# Editing an antibody Fv against a bacterial DUF4258 protein

The target was a bacterial DUF4258 domain-containing protein, possibly a single domain of it. Its modelled binding site centred on the N-terminal segment and a neighbouring helix.

Target sequence: MVLRDQLDIRVHAAQRMLERNISVDDVLVVLNTGATIEEYPDDTPYPSRLTLGWVAERPVHVVWATAVTGRIVVITVYEPDSEEWDNTFRRRRT

Starting Fv: VH: QVQLQESGPGLVKPSQTLSLTCSFSGFSLSTSGIGVGWIRQPSGKGLEWLAHIESDDLKSYNPSLKSRLTISKDTSKNQVSLKITSVTAADTAVYFCARIANKELGFASWGQGTLVTVSS VL: DIQMTQSTSSLSASVGDRVTITCRASQSISKFFNWYQQKPGKAVKLLIYWASNLRSGVPSRFSGSGSGTDYTLTISSLQQEDFATYFCQQVDSSPLTFGQGTKLEIK

Predicted complex (target, then binder):
């Protein structure tokens, strides 16, 4: 369970959420019900993950990490582009 | 079918450590988005969340009780354990374990509960 | 801590009645909210998650609604098996907290 009081939303992620009309509630839904589709073990200060979820019929990608404090850092949020991602939004097009 | 069963000592003396075990079937803590939590209910009173542990070993504790609580899992045995140190009469309750499903953000399946009485 | 208040501790009703149970949060919880049913000798049952989503296997006479601080559980036509205690819960913030319960009794 990812709870609201565990989230640290970085300024970049908050700006993207505002631009795309994605709420904190939507991010909580994605983090709790979505699927991790990529991992970034070389990310600093913490390894990060890409999680796919759905806000109604909109695909949403959340890049996030777990801090050593146990808090959930939301690094970026976006709606995946169908020109960059396949029909499932799980794999990149080459 | 999901089943959970609590086991505990029944009777515990004040100041001792209460140890509880949740044994479950029909799911595994190797599965992402799954967890097990502990809730207690004193006689004639409401429900109080104690702690939960998730498949990735993330642990969450009720802050008011955190210094006394330890939750752990044994994934291979399908078991979750809770320890409560320095018990008092206020710890007398029925103790439930329950499966957490992150999709539902809730305690989706519960055990029947086990009564623990703290008495000198 | 977010306090969950069920203003009615006991409610009497007859089979076939429409019943509404209310729960108020001490601050907005944005629909991160569940309803549970407890009967003596039986496992507690999750009925409604996320304020209004009916859990699979729960009869359609149960429904949930609300947002912000005010939430309701409705049973459209009460059945004999619906006499139980109902608890609300918030899952917005730690600690997770429950309402004190509303006992639904036969009239």
């Amino acid at each position: 369970m990812v709870l609201r009081d565990q989230l640290d939303i970085r300024v970049h992620a908050a700006q993207r959420m505002l631009e795309r009309n994605i709420s904190v509630d939507d991010v909580l839904v994605v983090l709790n019900t979505g699927a991790t589709i990529e991992e970034y073990p070389d990310d600093t200060p913490y390894p990060s993950r890409l999680t796919l979820g759905w806000v109604a019929e909109r695909p949403v990608h959340v890049v996030w990490a777990t801090a050593v404090t146990g808090r959930i850092v939301v690094i970026t949020v976006y709606e995946p582009d169908s020109e960059e991602w396949d029909n499932t939004f799980r794999r990149r097009r080459t | 079918q999901v089943q959970l069963q609590e086991s505990g000592p029944g009777l515990v003396k004040p100041s001792q450590t209460l140890s509880l075990t949740c044994s479950f079937s029909g799911f595994s803590l190797s599965t992402s988005g799954i967890g097990v939590g502990w809730i207690r209910q004193p006689s004639g009173k409401g429900l109080e969340w104690l702690a939960h542990i998730e498949s990735d070993d993330l642990k969450s504790y009720n802050p008011s009780l955190k210094s006394r609580l330890t939750i752990s899992k044994d994934t291979s045995k399908n078991q979750v354990s809770l320890k409560i140190t320095s018990v008092t009469a206020a710890d007398t309750a029925v103790y439930f374990c329950a499966r957490i499903a992150n999709k539902e953000l809730g305690f989706a399946s519960w055990g029947q509960g086990t009564l623990v009485t703290v008495s000198s | 801590d977010i306090q969950m208040t069920q203003s009615t501790s006991s409610l009497s009703a007859s089979v076939g009645d429409r019943v509404t149970i209310t729960c108020r949060a001490s601050q907005s919880i944005s629909k991160f909210f569940n309803w549970y049913q407890q009967k003596p000798g039986k496992a507690v049952k999750l009925l409604i998650y996320w304020a209004s989503n009916l859990r699979s296997g729960v009869p359609s006479r149960f429904s949930g609604s609300g947002s912000g601080t005010d939430y309701t559980l409705t049973i459209s036509s009460l059945q004999q098996e619906d006499f139980a205690t109902y608890f609300c819960q918030q899952v917005d913030s730690s600690p997770l907290t429950f309402g004190q319960g509303t006992k639904l009794e036969i009239k």

HC and LC mark the antibody's heavy and light chains, each numbered sequentially. All structures and binding outcomes were computational estimates, and none was measured.

Initially, the HC loops held target Met1 and Asn32, while the LC loops met target Leu3, Arg4 and Asp5 and the target helix at Asp25, Leu28 and Val29. Each round edited the best design so far, called the working design, and was compared with it.

## Round 1: HC Glu54Tyr

HC Glu54Tyr ranked lower and was dropped. The glutamate had rested against target Met1 and hydrogen-bonded to its backbone. A bulky ring may have been unable to reproduce that geometry, although the variant could not be placed reliably.

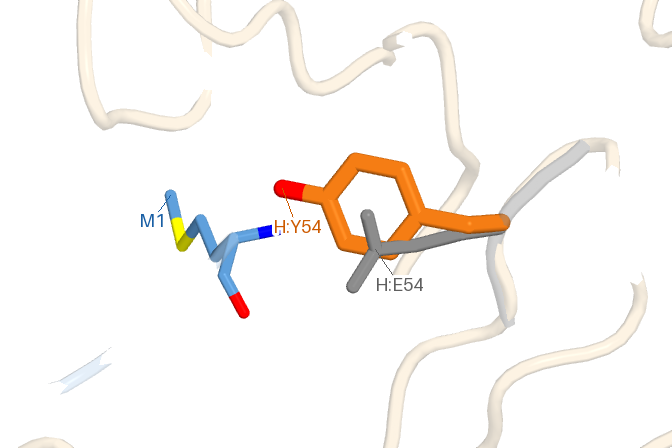
HC Glu54Tyr is overlaid on the earlier pose near target Met1, with the old side chain gray, the new one orange and the target blue. Dashes in these pictures mark polar contacts in a single prediction; the discussion ignores those that don't recur across predictions.

## Round 2: LC Ser30Lys

With LC Ser30Lys, predicted affinity decreased sharply, so serine stayed. It had only grazed target Arg4 and Asp25, and the variant gave no dependable pose. Lysine might have paired with the aspartate, but perhaps lacked room.

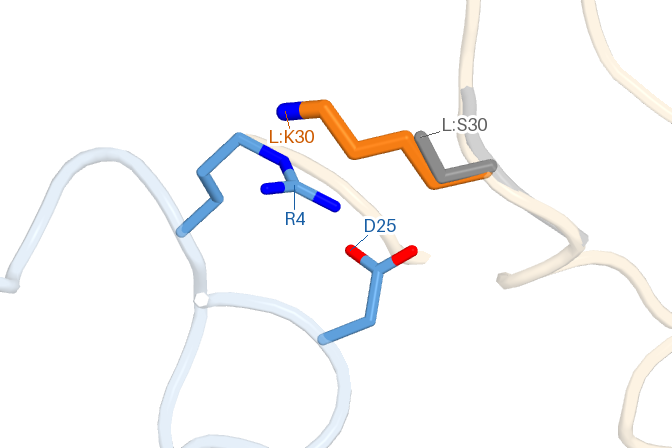
LC Ser30Lys is overlaid on the earlier pose near target Arg4 and Asp25.

## Round 3: LC Ser30Arg, Asp92Leu and Ser94Lys

Together, LC Ser30Arg, Asp92Leu and Ser94Lys ranked far worse and were discarded. LC Asp92 had formed a salt bridge with target Arg4, which leucine could not replace, and LC Ser94 had bonded through its backbone to target Asp5. The new arrangement was uncertain, and no single edit could be blamed.

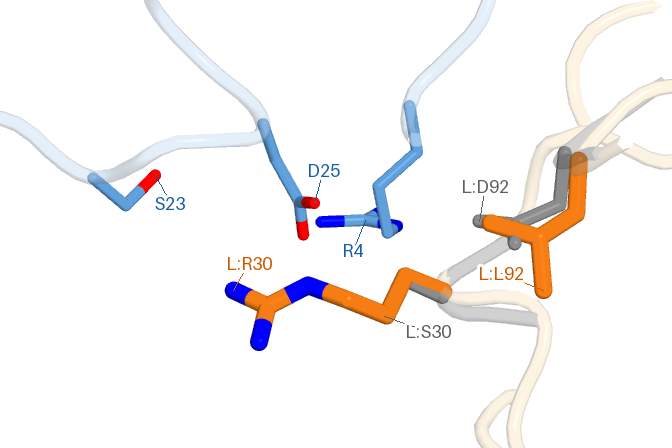
LC Asp92Leu and Ser30Arg are overlaid on the earlier pose near target Arg4, Ser23 and Asp25.

## Round 4: LC Asp92Tyr

LC Asp92Tyr was predicted to boost binding greatly and entered the working design. This CDR-L3 position lost its salt bridge to target Arg4 but kept its backbone hydrogen bond and packing there. Tyrosine also lay against target Asp25 and Leu28 and hydrogen-bonded to Asp25, so bridging the N-terminal segment and the helix probably outweighed the lost charge pair. Nearby, LC Ser30 settled against target Asp25, and LC Ser93 gained a hydrogen bond to target Asp5.

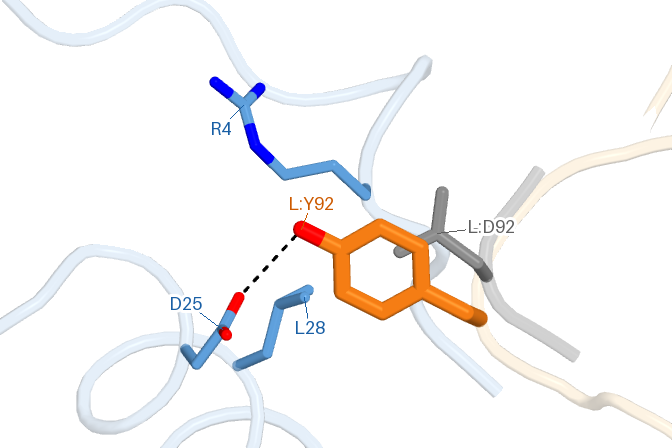
LC Asp92Tyr is shown with target Arg4, Asp25 and Leu28.

## Round 5: HC Gly106Phe

The modelled interface deteriorated with HC Gly106Phe, and glycine was retained. Both residues made only marginal contact with target Met1, so the contacts did not explain the loss.

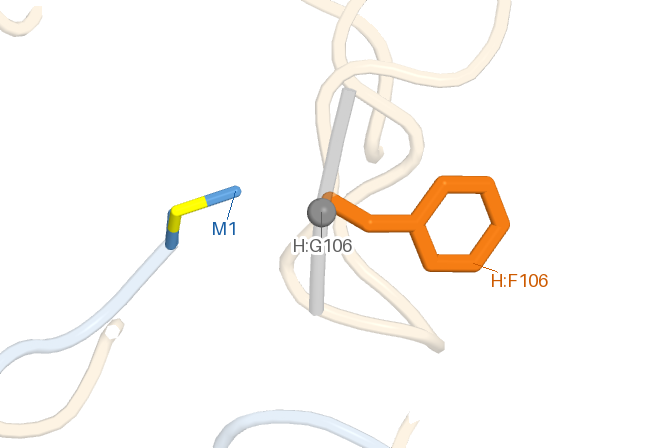
HC Gly106Phe is shown beside target Met1.

## Round 6: LC Tyr92Ile

LC Tyr92Ile ranked far lower and was rejected. No reliable complex emerged. Shorter and lacking a hydroxyl, isoleucine presumably could not match tyrosine's reach across target Arg4, Asp25 and Leu28.

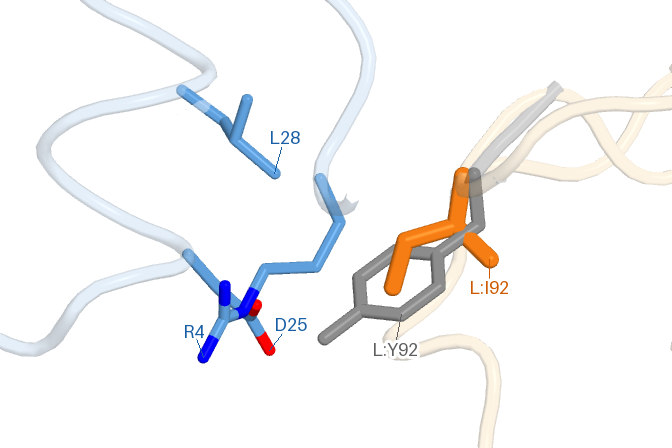
LC Tyr92Ile is overlaid on the earlier pose near target Arg4, Asp25 and Leu28.

## Round 7: LC Phe32Lys

LC Phe32Lys was predicted to diminish binding severely and was set aside. The CDR-L1 ring had covered target Leu28 and Val29. Lysine's placement was unresolved, but its charge probably suited this hydrophobic patch poorly.

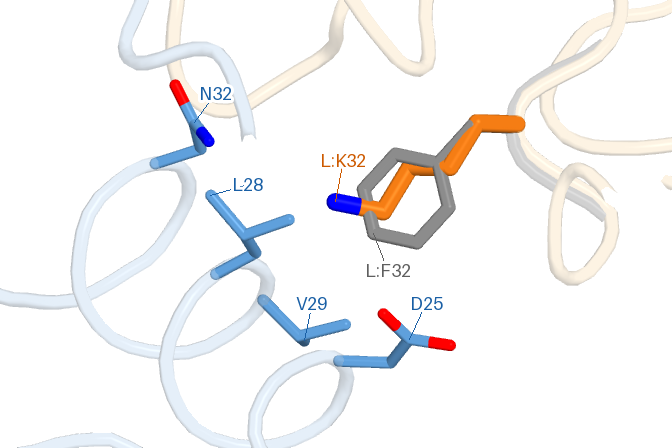
LC Phe32Lys is overlaid on the earlier pose near target Asp25, Leu28, Val29 and Asn32.

## Round 8: LC Phe32Tyr, Ser93Arg and Ser94Lys

Combining LC Phe32Tyr, Ser93Arg and Ser94Lys greatly decreased predicted affinity, and none was kept. The tyrosine traded packing against target Val29 for a hydrogen bond to its backbone, and the lysine added contact with target Leu3. The arginine formed a salt bridge with target Asp5 but approached the like-charged target Arg4. The pose also shifted, so repulsion or disturbed packing may have outweighed the new bonds.

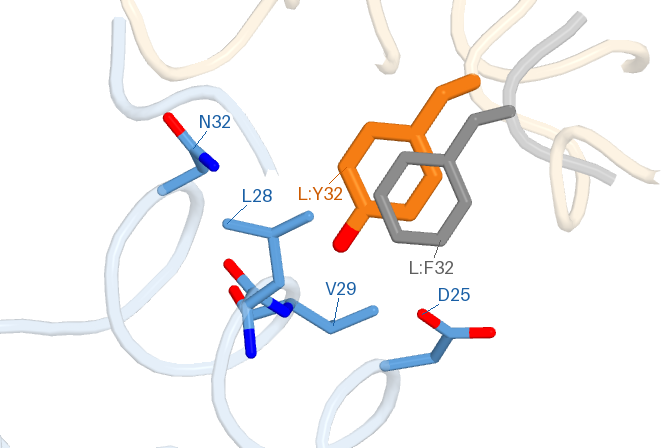
LC Phe32Tyr is shown with target Asp25, Leu28, Val29 and Asn32.

## Round 9: LC Ser30Asp

LC Ser30Asp ranked far worse, leaving the working design unchanged. By now the serine hydrogen-bonded to target Asp25. The variant had no trustworthy pose, but facing carboxylates would be expected to repel.

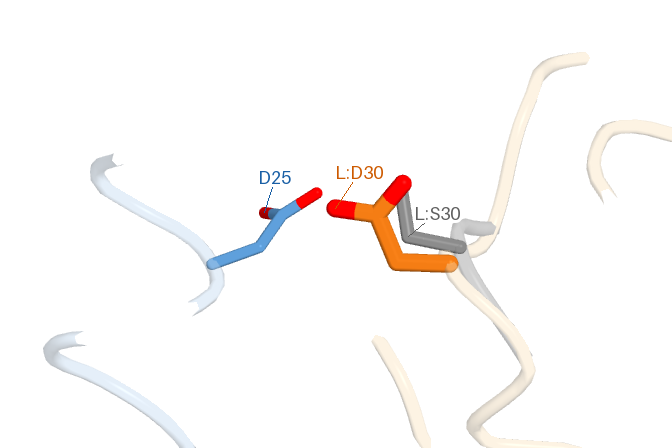
LC Ser30Asp is overlaid on the earlier pose near target Asp25.

## Round 10: HC Gly106Ile

After HC Gly106Ile, the modelled interface deteriorated markedly, and the edit was dropped. Glycine had scarcely reached target Met1, and isoleucine's contacts could not be established. A branched side chain may have distorted CDR-H3.

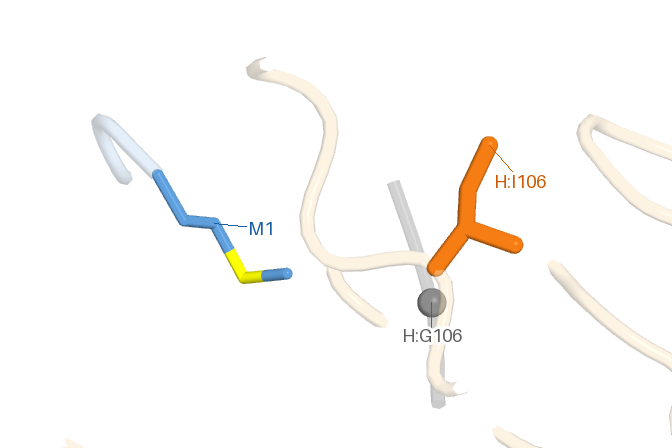
HC Gly106Ile is overlaid on the earlier pose near target Met1.

## Round 11: LC Ser93Val

Predicted affinity decreased steeply with LC Ser93Val, so serine remained. Valine lacked the hydroxyl for bonding to target Asp5, and the variant found no convincing placement. That bond may have mattered in this working design.

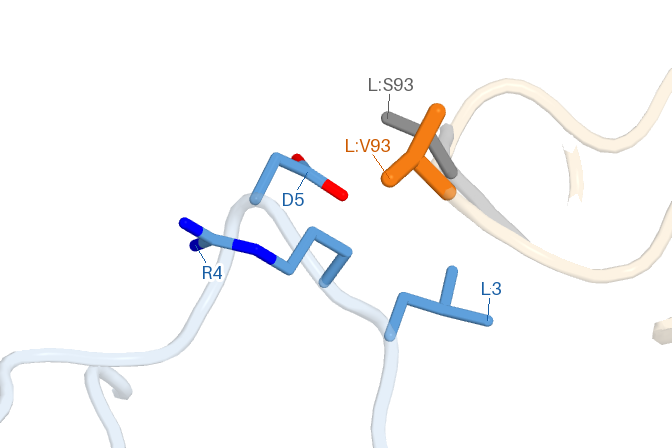
LC Ser93Val is overlaid on the earlier pose near target Leu3, Arg4 and Asp5.

## Round 12: HC Asn102Asp and Leu105Ile, LC Val91Ala

HC Asn102Asp and Leu105Ile with LC Val91Ala ranked far lower and were discarded. HC Asn102 had hydrogen-bonded to the target Met1 backbone, HC Leu105 had leaned on target Met1 and Asn32, and LC Val91 had brushed target Leu3. The hold on the N-terminus may have suffered, but without a reliable pose or separate edits the cause stayed open.

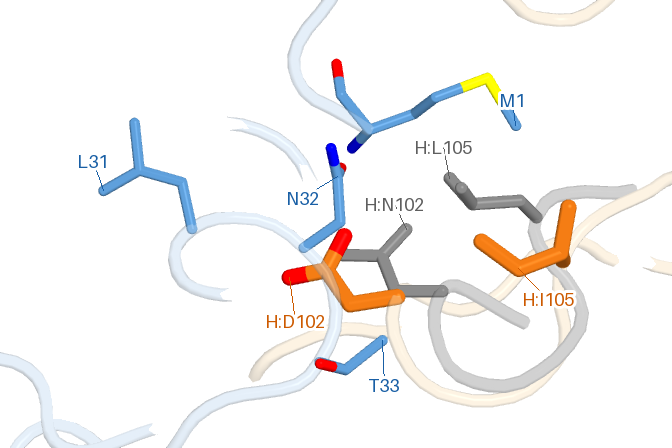
HC Leu105Ile and Asn102Asp are overlaid on the earlier pose near target Met1, Leu31, Asn32 and Thr33.

## Round 13: HC Leu58Arg

Predicted affinity increased greatly with HC Leu58Arg, which joined the working design. Leucine in this CDR-H2 position had merely skimmed target Gly70. Arginine hydrogen-bonded to target Gln6 and the target Met1 backbone while lying against target Thr66 and Ile72. HC Ile100 also gained contact with target Met1. Arginine's long stem and polar tip apparently suited a region offering both packing and hydrogen-bond acceptors.

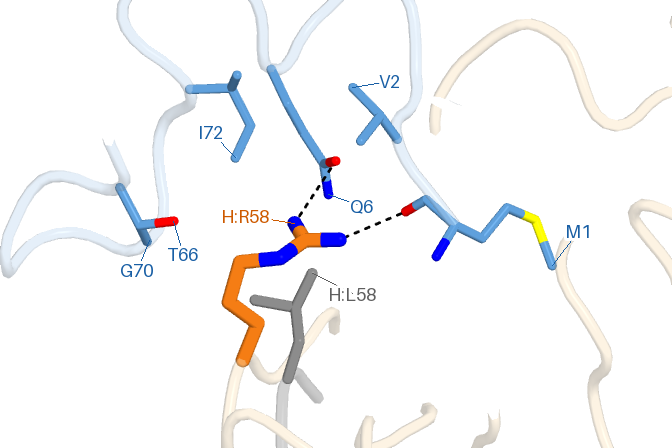
HC Leu58Arg is shown with target Met1, Val2, Gln6, Thr66, Gly70 and Ile72.

## Round 14: HC Leu105Ile, LC Ser93Val and Ser94Gly

HC Leu105Ile with LC Ser93Val and Ser94Gly ranked about the same and was not adopted. Isoleucine kept target Asn32 but exchanged target Met1 for Thr33. Valine replaced a hydrogen bond with packing against target Arg4 and Asp5, while glycine preserved the backbone bond to that aspartate. HC Glu54 lost its packing with target Met1, as did LC Trp50 with target Thr33. Valine, costly in round 11, was perhaps cushioned by HC Arg58 or the accompanying edits.

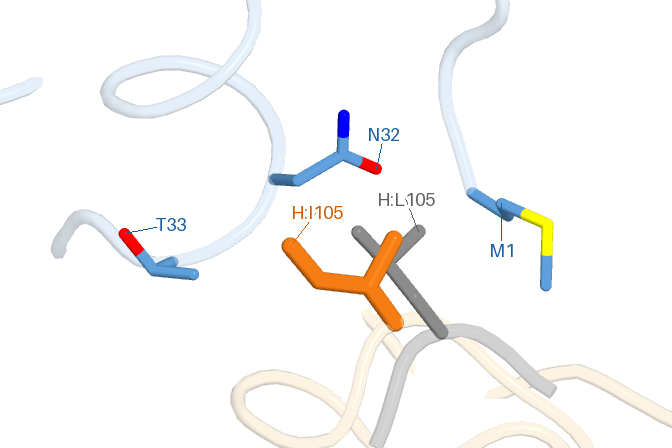
HC Leu105Ile is shown with target Met1, Asn32 and Thr33.

## Round 15: HC Ser32Glu, Leu105Ile and Gly106Ala

The modelled interface improved with HC Ser32Glu, Leu105Ile and Gly106Ala, and all were carried forward. In CDR-H1, glutamate hydrogen-bonded to target Thr36, whereas serine had lacked a steady partner. Isoleucine touched target Thr33 as well as Met1 and Asn32, and alanine remained at the fringe of target Met1. The added contacts may have offset the same HC Glu54 and LC Trp50 packing losses seen in round 14, but no edit could take sole credit.

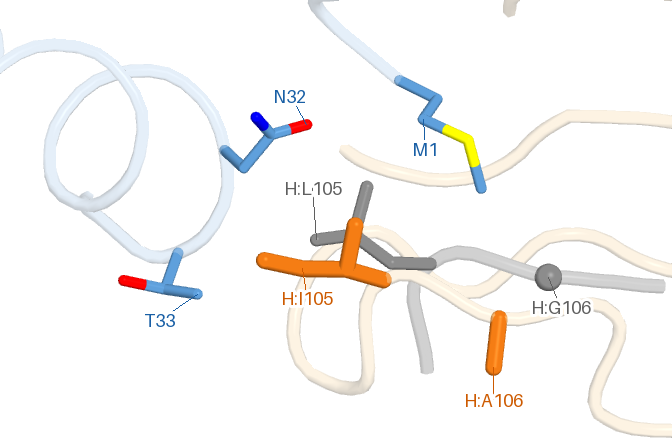
HC Leu105Ile and Gly106Ala are shown with target Met1, Asn32 and Thr33.

## Round 16: HC Glu54Arg and Ile105Val, LC Tyr92Pro

HC Glu54Arg and Ile105Val with LC Tyr92Pro ranked far worse and were rejected. The complex could not be modelled with confidence, and any of the edits could have contributed. Arginine reversed the charge beside target Met1, and valine shortened the side chain touching target Met1, Asn32 and Thr33. Proline removed both the aromatic ring and the backbone amide hydrogen beside target Arg4.

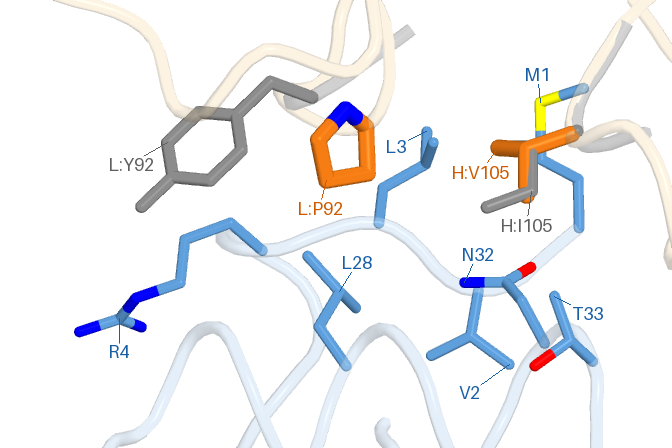
LC Tyr92Pro and HC Ile105Val are overlaid on the earlier pose near target residues including Met1, Arg4, Leu28, Asn32 and Thr33.

## The final design and what the target favored

The best design came from round 15 and ranked far higher than the start, with a confidently predicted interface. It carried LC Asp92Tyr and HC Ser32Glu, Leu58Arg, Leu105Ile and Gly106Ala.

Final Fv: VH: QVQLQESGPGLVKPSQTLSLTCSFSGFSLSTEGIGVGWIRQPSGKGLEWLAHIESDDRKSYNPSLKSRLTISKDTSKNQVSLKITSVTAADTAVYFCARIANKEIAFASWGQGTLVTVSS VL: DIQMTQSTSSLSASVGDRVTITCRASQSISKFFNWYQQKPGKAVKLLIYWASNLRSGVPSRFSGSGSGTDYTLTISSLQQEDFATYFCQQVYSSPLTFGQGTKLEIK

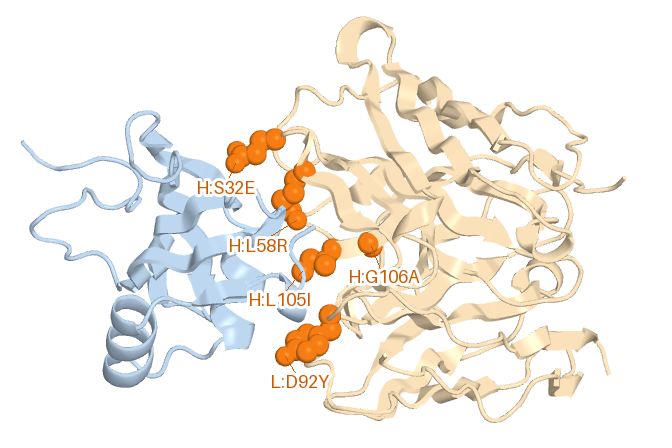
The final complex is shown with the target pale blue, the binder pale orange and side chains differing from the start as orange spheres.

The predictions favored surrounding target Met1, with HC Glu54, Arg58 and Asn102 bonding to its backbone and hydrophobic HC Ile100, HC Ile105 and LC Val91 supplying packing. The clearest gains came from side chains that combined packing with hydrogen bonding across separate parts of the target: tyrosine at LC 92 and arginine at HC 58.

They also favored a nonpolar ring at LC 32 over target Leu28 and Val29, and a small hydroxyl side chain at LC 30 beside target Asp25. Serine at LC 93 suited target Asp5, though its importance depended on context, while the bond from LC 94 needed only backbone. The changes to avoid, according to the predictions, were charged residues at LC 30, lysine at LC 32, isoleucine at LC 92, tyrosine at HC 54 and bulky side chains at HC 106.